Student: The target is a translation initiation factor from Roseiconus lacunae, possibly just one domain of it, and the binder is a nanobody.

Target: MASLFAGTEFYIPPSCDLCGKPETDCDCTAEQKAAAEREKQTQAKRLPPEKQTARVRVEKRKGGRKATVVSGLTAEANDLSALLGMLQAVCGTGGTVKAKEDLVELQGDHNDSIREKLKQLGYRVK

Starting binder: QVQLVESGGGLVQVGGSLRLSCVVSGSIFDIADVGWYRQAPGKRREMVADISDDGSTKYAGSVKGRFTISRDNAKKTSYLQMNNVKPEDTGVYYCRLSLLYPYWGQGTQVTVSS

The two are predicted to dock like this:
Amino acid sequence: MASLFAGTEFYIPPSCDLCGKPETDCDCTAEQKAAAEREKQTQAKRLPPEKQTARVRVEKRKGGRKATVVSGLTAEANDLSALLGMLQAVCGTGGTVKAKEDLVELQGDHNDSIREKLKQLGYRVK
Amino acid sequence: QVQLVESGGGLVQVGGSLRLSCVVSGSIFDIADVGWYRQAPGKRREMVADISDDGSTKYAGSVKGRFTISRDNAKKTSYLQMNNVKPEDTGVYYCRLSLLYPYWGQGTQVTVSS
């Protein structure tokens, strides 16, 4: 008895995943649906922090300045830009993401503050 | 490990009240947003209420004025107070904790009967 209820008052048509309207009423474009699917696949590659190890080191730079470098967290498994924003807020300094190298860098020596924040976020830290 | 455990679901009569709890284990509770979502049979999971770490709240239009979200950082717990419930409030209710990674609970069933 396939589709016994199709076309009856008990039939509930499928809804659009993006806008929530019935598929018959959906105004979403093919591009909007494709963008939502790409974002869904990006989120599927994320890993929880507690299954990852961040490494923190302080490096000497030009002019005697220092930088604190966070490594070990891939750009695929982590939103490194969001992580940078949180670390900047703690350190009160600028920084950058080097996504192809899976690095996050903060200006200055912030070894202890960055390690503490990473632990608060759930990462293992070495 | 971050784990979220919802409780307080069950059977409730139309017009009644129910309070859901989400207890969080893990290190990020105080700085993350907490959300409640629900999924009715045959429907997508939808946002019901959200409370940020600073206490700001948002509600879906369908529950505004009837549901209240709160958080108690000392107990690492979020509450969803459901008042004047309607049949359309039936579903599985999920707690969500999100900052850099979205954590979900296993859900608690709420069934509204007439």

Where is the site?

Tutor: It spans the target's helical residues Ala82, Leu83, Met86, Gln120 and Leu121, a loop from Arg46 to Glu50, and Asp17. Numbering is sequential along each chain, not an antibody scheme. All structures and outcomes here are computed, with no lab measurement behind them. Each design is compared with the reference, the best so far.

Student: Is binding gained or reduced with the binder swaps p.Leu100Gly and p.Tyr103Arg?

Tutor: Sharply reduced, in the prediction. In CDR3, Leu100 lies against the target's Ala82, Leu83, Met86 and Leu121, while Tyr103 hydrogen-bonds to Glu50. The variant has no reliable placement, and either loss could be responsible.

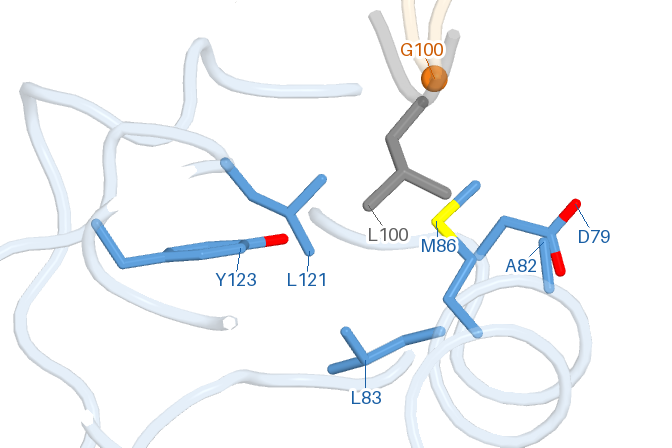
p.Leu100Gly overlaid on the earlier pose near Leu83 and Met86, with the old side chain gray, the new orange and target residues blue. Dashes in these pictures mark polar contacts in a single prediction; the text counts only contacts that most of the models share.

Student: What would you expect p.Tyr101Ser to do?

Tutor: Probably weaken binding greatly. This CDR3 tyrosine rests along the target's Arg46, Leu47, Pro48 and Pro49. Serine is presumably too small to cover that stretch, and no convincing complex emerges.

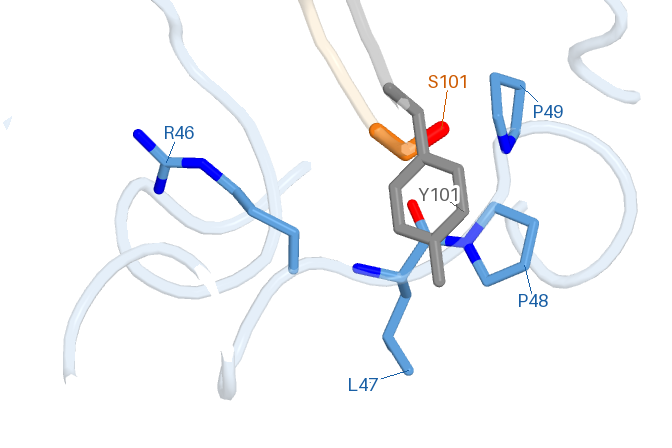
p.Tyr101Ser beside the target's Arg46 to Pro49.

Student: Is p.Ile31Gly with p.Tyr101Leu likely to strengthen binding?

Tutor: No, it probably weakens it severely, leaving the pose uncertain. Glycine removes the CDR1 side chain touching the target's Gln120, and leucine lacks the flat ring that tends to suit prolines. Their effects can't be separated.

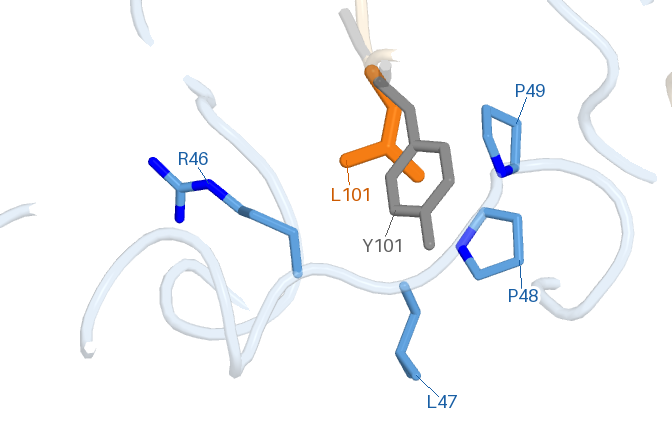
p.Tyr101Leu overlaid on the earlier pose by the target's Arg46 to Pro49.

Student: Would p.Tyr103Val improve on the reference?

Tutor: No, it's a large predicted setback, with no dependable pose. Tyrosine both leans on the target's Glu50 and hydrogen-bonds to it. Valine is short and has no hydroxyl, so it probably does neither.

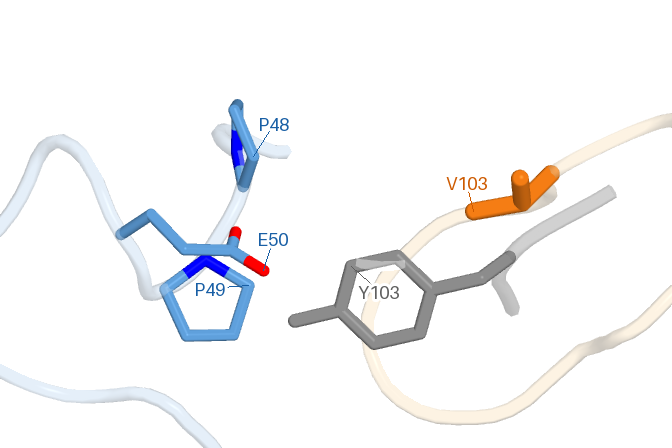
p.Tyr103Val near the target's Pro48, Pro49 and Glu50.

Student: Do p.Ser27Thr and p.Tyr101Gln gain or lose binding?

Tutor: They lose heavily in the prediction, and the binder finds no settled position. Ser27 in CDR1 only grazes the target's Gln120, so I suspect the ring's loss from the Arg46 to Pro49 stretch matters more.

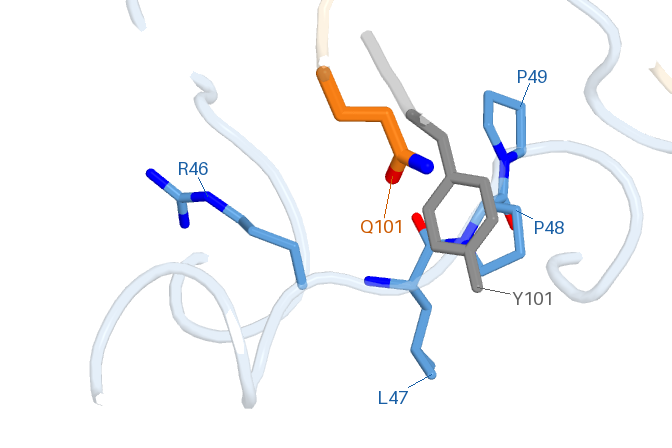
p.Tyr101Gln facing the target's Arg46 to Pro49.

Student: What do you expect from p.Ile31Gln with p.Tyr101Ile?

Tutor: Probably much weaker binding, without a trustworthy pose. The side chains meeting the target's Gln120 and proline loop both change. Hydrophobicity alone may not suffice at 101, though the other swap clouds that reading.

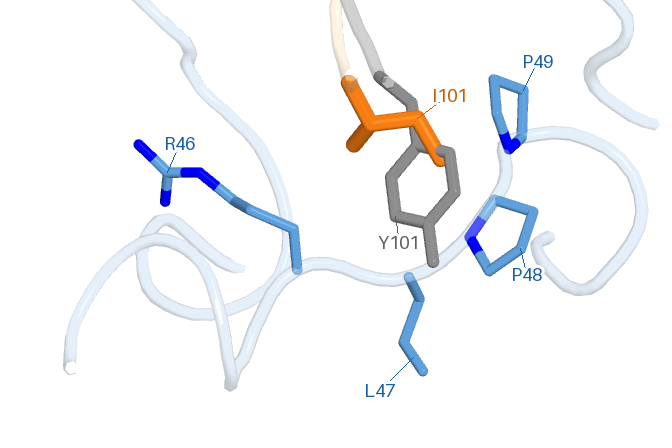
p.Tyr101Ile alongside the target's Arg46 to Pro49.

Student: Are p.Ala32Ser and p.Ser56Asn likely to strengthen binding?

Tutor: No, they're probably neutral. These CDR1 and CDR2 positions make no lasting contact with the target before or after. The starting design remains the reference.

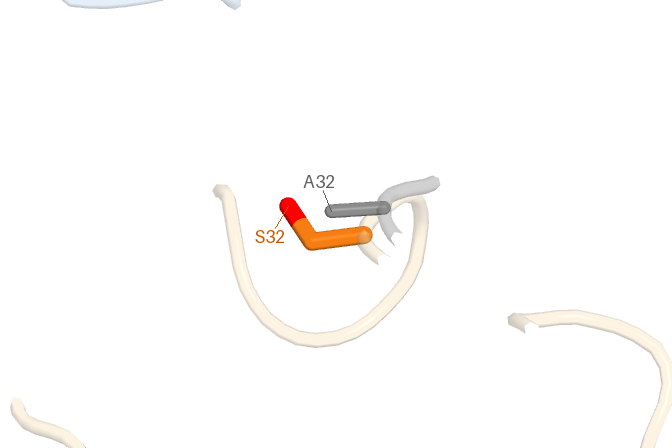
p.Ala32Ser, with no target residue close enough to draw.

Student: Would p.Ser27Arg with p.Ile31Leu be an improvement?

Tutor: Yes, a predicted improvement, and it becomes the reference. Where serine only brushes the target's Gln120, the long, positive arginine forms a salt bridge with Glu116. Leu31 keeps isoleucine's contact with Gln120. The bridge is a plausible cause, but this design alone can't establish that.

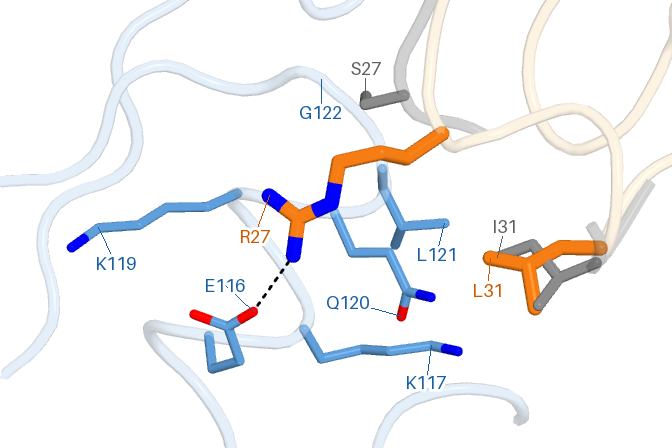
p.Ser27Arg and p.Ile31Leu near the target's Glu116, Gln120 and Leu121.

Student: Is binding gained or reduced with p.Leu99Met?

Tutor: Reduced, according to the model. Both side chains at this CDR3 position touch the target's Met86 and Leu121, so the contacts don't explain it. Leucine's branched shape may simply fit better.

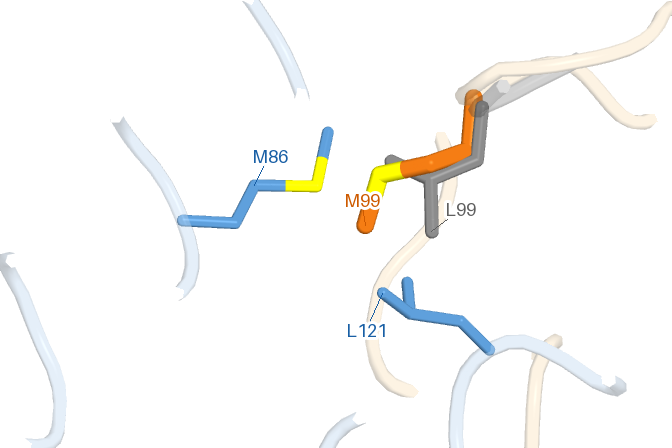
p.Leu99Met against the target's Met86 and Leu121.

Student: What should p.Tyr103Asn do?

Tutor: Probably weaken binding drastically. In the reference, Tyr103 contacts the target's Pro48 and hydrogen-bonds to Glu50, but the variant can't be placed reliably. Asparagine can donate hydrogen bonds, which suggests that reach and ring surface matter too.

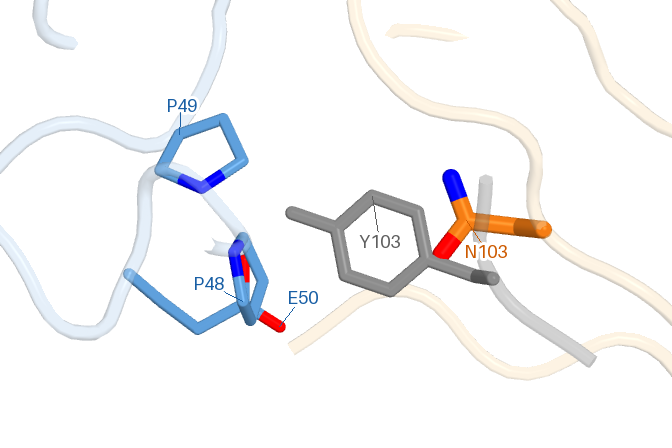
p.Tyr103Asn by the target's Pro48, Pro49 and Glu50.

Student: Is p.Leu31Val with p.Tyr101Arg likely to help?

Tutor: No, it probably hurts badly, and no clear pose remains. Valine shortens the side chain facing the target's Gln120. Arginine replaces the ring with a positive charge near the target's own Arg46, which may repel it.

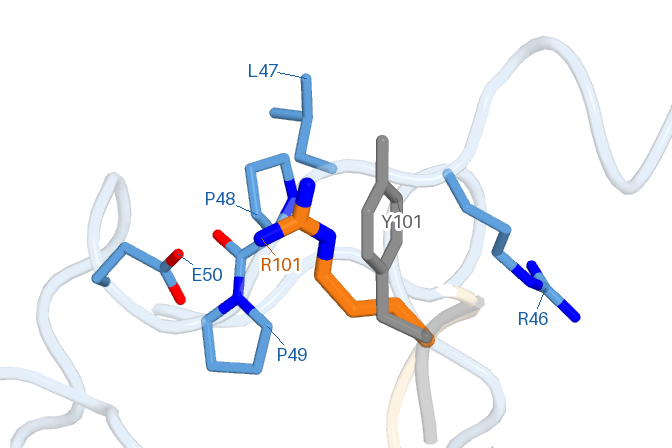
p.Tyr101Arg overlaid on the earlier pose near the target's Arg46 to Glu50.

Student: Would p.Leu31Ile with p.Ser56Thr beat the reference?

Tutor: No, it's predicted to be a lateral change, so the reference stays. Either isomer at 31 meets the target's Gln120, and residue 56 stays clear of the interface. Since restoring isoleucine seems to cost little, Arg27 probably accounts for the earlier gain.

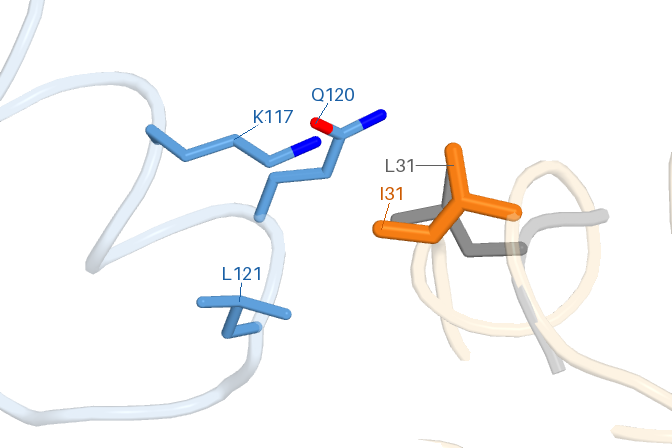
p.Leu31Ile near the target's Lys117, Gln120 and Leu121.

Student: Do p.Arg27Asn and p.Leu31Tyr raise or lower binding?

Tutor: They lower it, in the prediction. Short, neutral asparagine gives up the salt bridge to the target's Glu116. Tyrosine loses the Gln120 contact and only skims Lys117. Both could contribute.

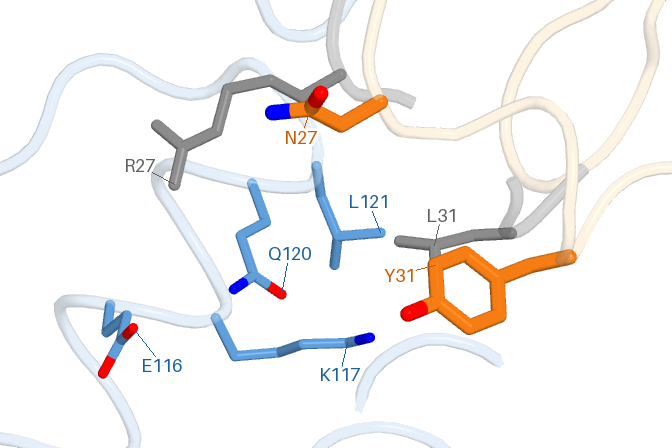
p.Arg27Asn and p.Leu31Tyr near the target's Glu116, Lys117 and Gln120.

Student: What do you expect of p.Leu31Phe with p.Leu100Gln?

Tutor: Probably far weaker binding, with the placement unresolved. Glutamine brings a polar amide to the target's hydrophobic Ala82, Met86 and Leu121, where burying it would be costly. Phenylalanine may also fit poorly beside Gln120.

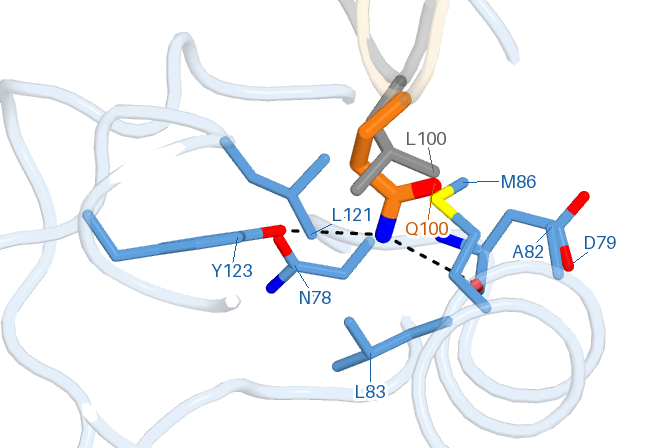
p.Leu100Gln among the target's Ala82, Leu83, Met86 and Leu121.

Student: Is p.Leu31Met likely to strengthen binding?

Tutor: Yes, likely, and Met31 joins Arg27 in the new reference. It touches the target's Gln120 just as leucine does, so the contacts offer no clear reason. Perhaps its flexible, unbranched chain settles more closely against the helix.

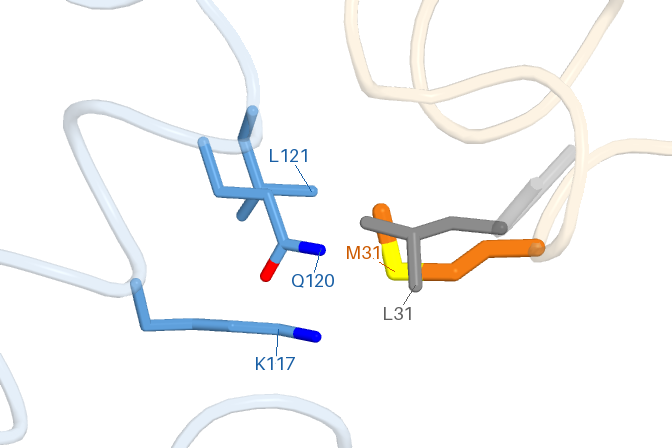
p.Leu31Met beside the target's Lys117, Gln120 and Leu121.

Student: Would p.Arg27Glu with p.Leu100Tyr improve on that?

Tutor: No, it's a major predicted setback, with no credible pose. Glutamate turns the attraction to the target's Glu116 into likely repulsion, and tyrosine may crowd leucine's place among Ala82, Leu83, Met86 and Leu121. Neither swap is isolated.

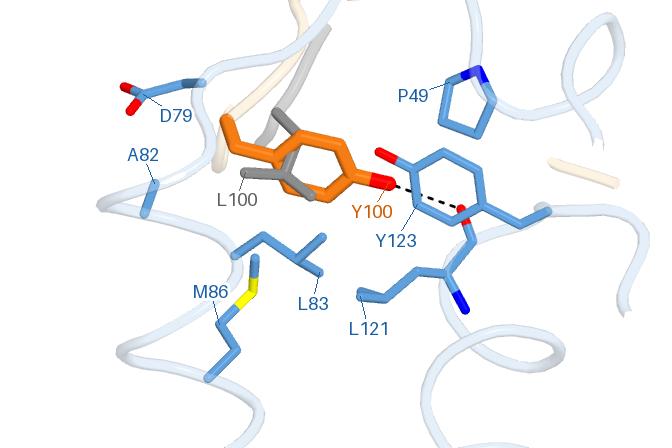
p.Leu100Tyr near the target's Ala82, Leu83, Met86 and Leu121.

Student: Is binding gained or reduced with p.Leu99Phe and p.Pro102Lys?

Tutor: Greatly reduced, as modelled. Phe99 keeps the target's Met86 and adds Leu121, Lys102 grazes Gln43 as proline does, and the binder's Tyr103 picks up Pro48. But in CDR1, Arg27 loses Glu116 and Gln120, and Ile28 loses Leu121. The altered CDR3 may displace its neighbouring loop.

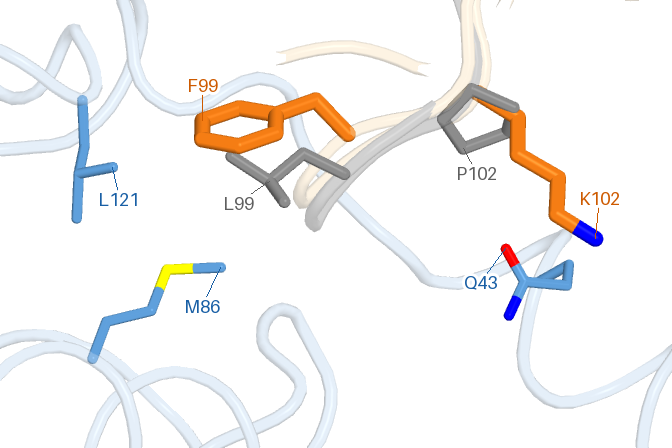
p.Leu99Phe and p.Pro102Lys with the target's Gln43, Met86 and Leu121.

Student: What would p.Asp53Ser with p.Pro102Val do?

Tutor: Probably strengthen binding, and both swaps enter the reference. Position 53 in CDR2 has no persistent target contact either way, and Val102 drops proline's faint touch on the target's Gln43. Yet the binder's Met31 now reaches Leu121. The benefit looks indirect, perhaps through loop shape, and can't be assigned to either swap.

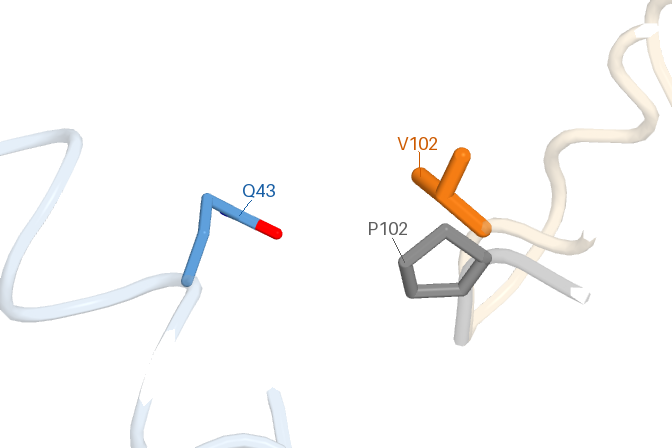
p.Pro102Val near the target's Gln43.

Student: In this background, is p.Tyr101Ser likely to strengthen binding?

Tutor: No, it probably weakens it severely again. Without the ring along the target's Arg46 to Pro49, the pose is undetermined, so the gains elsewhere apparently can't compensate.

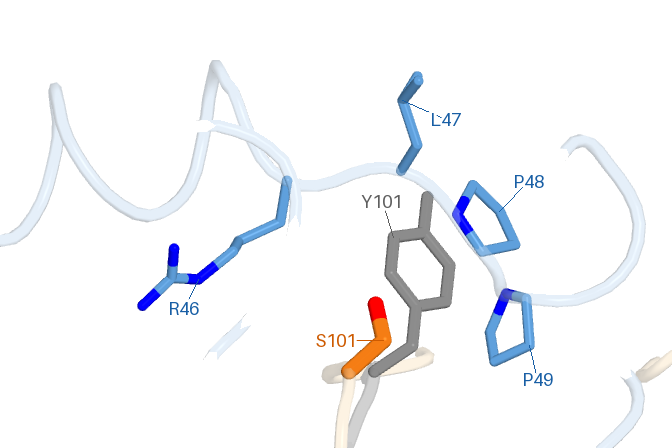
p.Tyr101Ser opposite the target's Arg46 to Pro49.

Student: Which design is best overall?

Tutor: The one carrying p.Ser27Arg, p.Ile31Met, p.Asp53Ser and p.Pro102Val. It is predicted to bind far better than the start, with a confidently modelled interface.

Final binder: QVQLVESGGGLVQVGGSLRLSCVVSGRIFDMADVGWYRQAPGKRREMVADISSDGSTKYAGSVKGRFTISRDNAKKTSYLQMNNVKPEDTGVYYCRLSLLYVYWGQGTQVTVSS

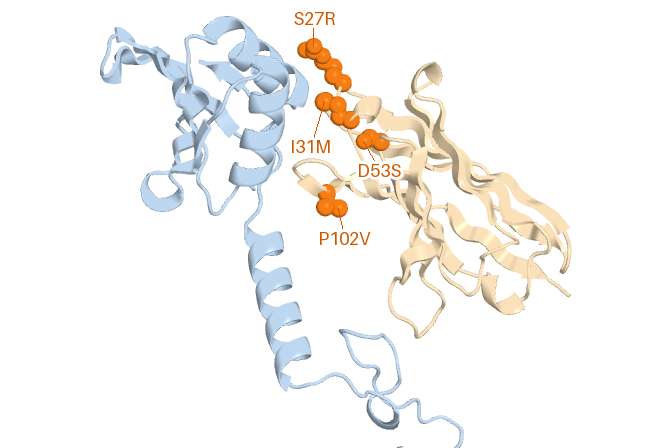
The final complex, with the target pale blue, the binder pale orange and side chains that differ from the start as orange spheres.

Student: So what does this target want from a binder?

Tutor: The predictions favor tyrosine at binder position 101, along the target's Arg46 to Pro49, and at 103, hydrogen-bonded to Glu50. They favor leucines at 99 and 100 against the hydrophobic patch around Met86, though the evidence for 100 comes only from paired swaps. In CDR1, they favor arginine at 27 for Glu116 and methionine at 31 for Gln120 and Leu121. Ser53 and Val102 are favored as a pair. The binder's Gln1, Ile28 and Arg44 contact Glu50, Leu121 and Asp17 respectively, but their importance is untested.

Above all, the predictions argue against replacing either tyrosine, and methionine at 99 is also disfavored. With less certainty, they warn against glycine, polar or bulky residues at 100, losing the positive charge at 27, aromatic rings at 31, and combining Phe99 with Lys102.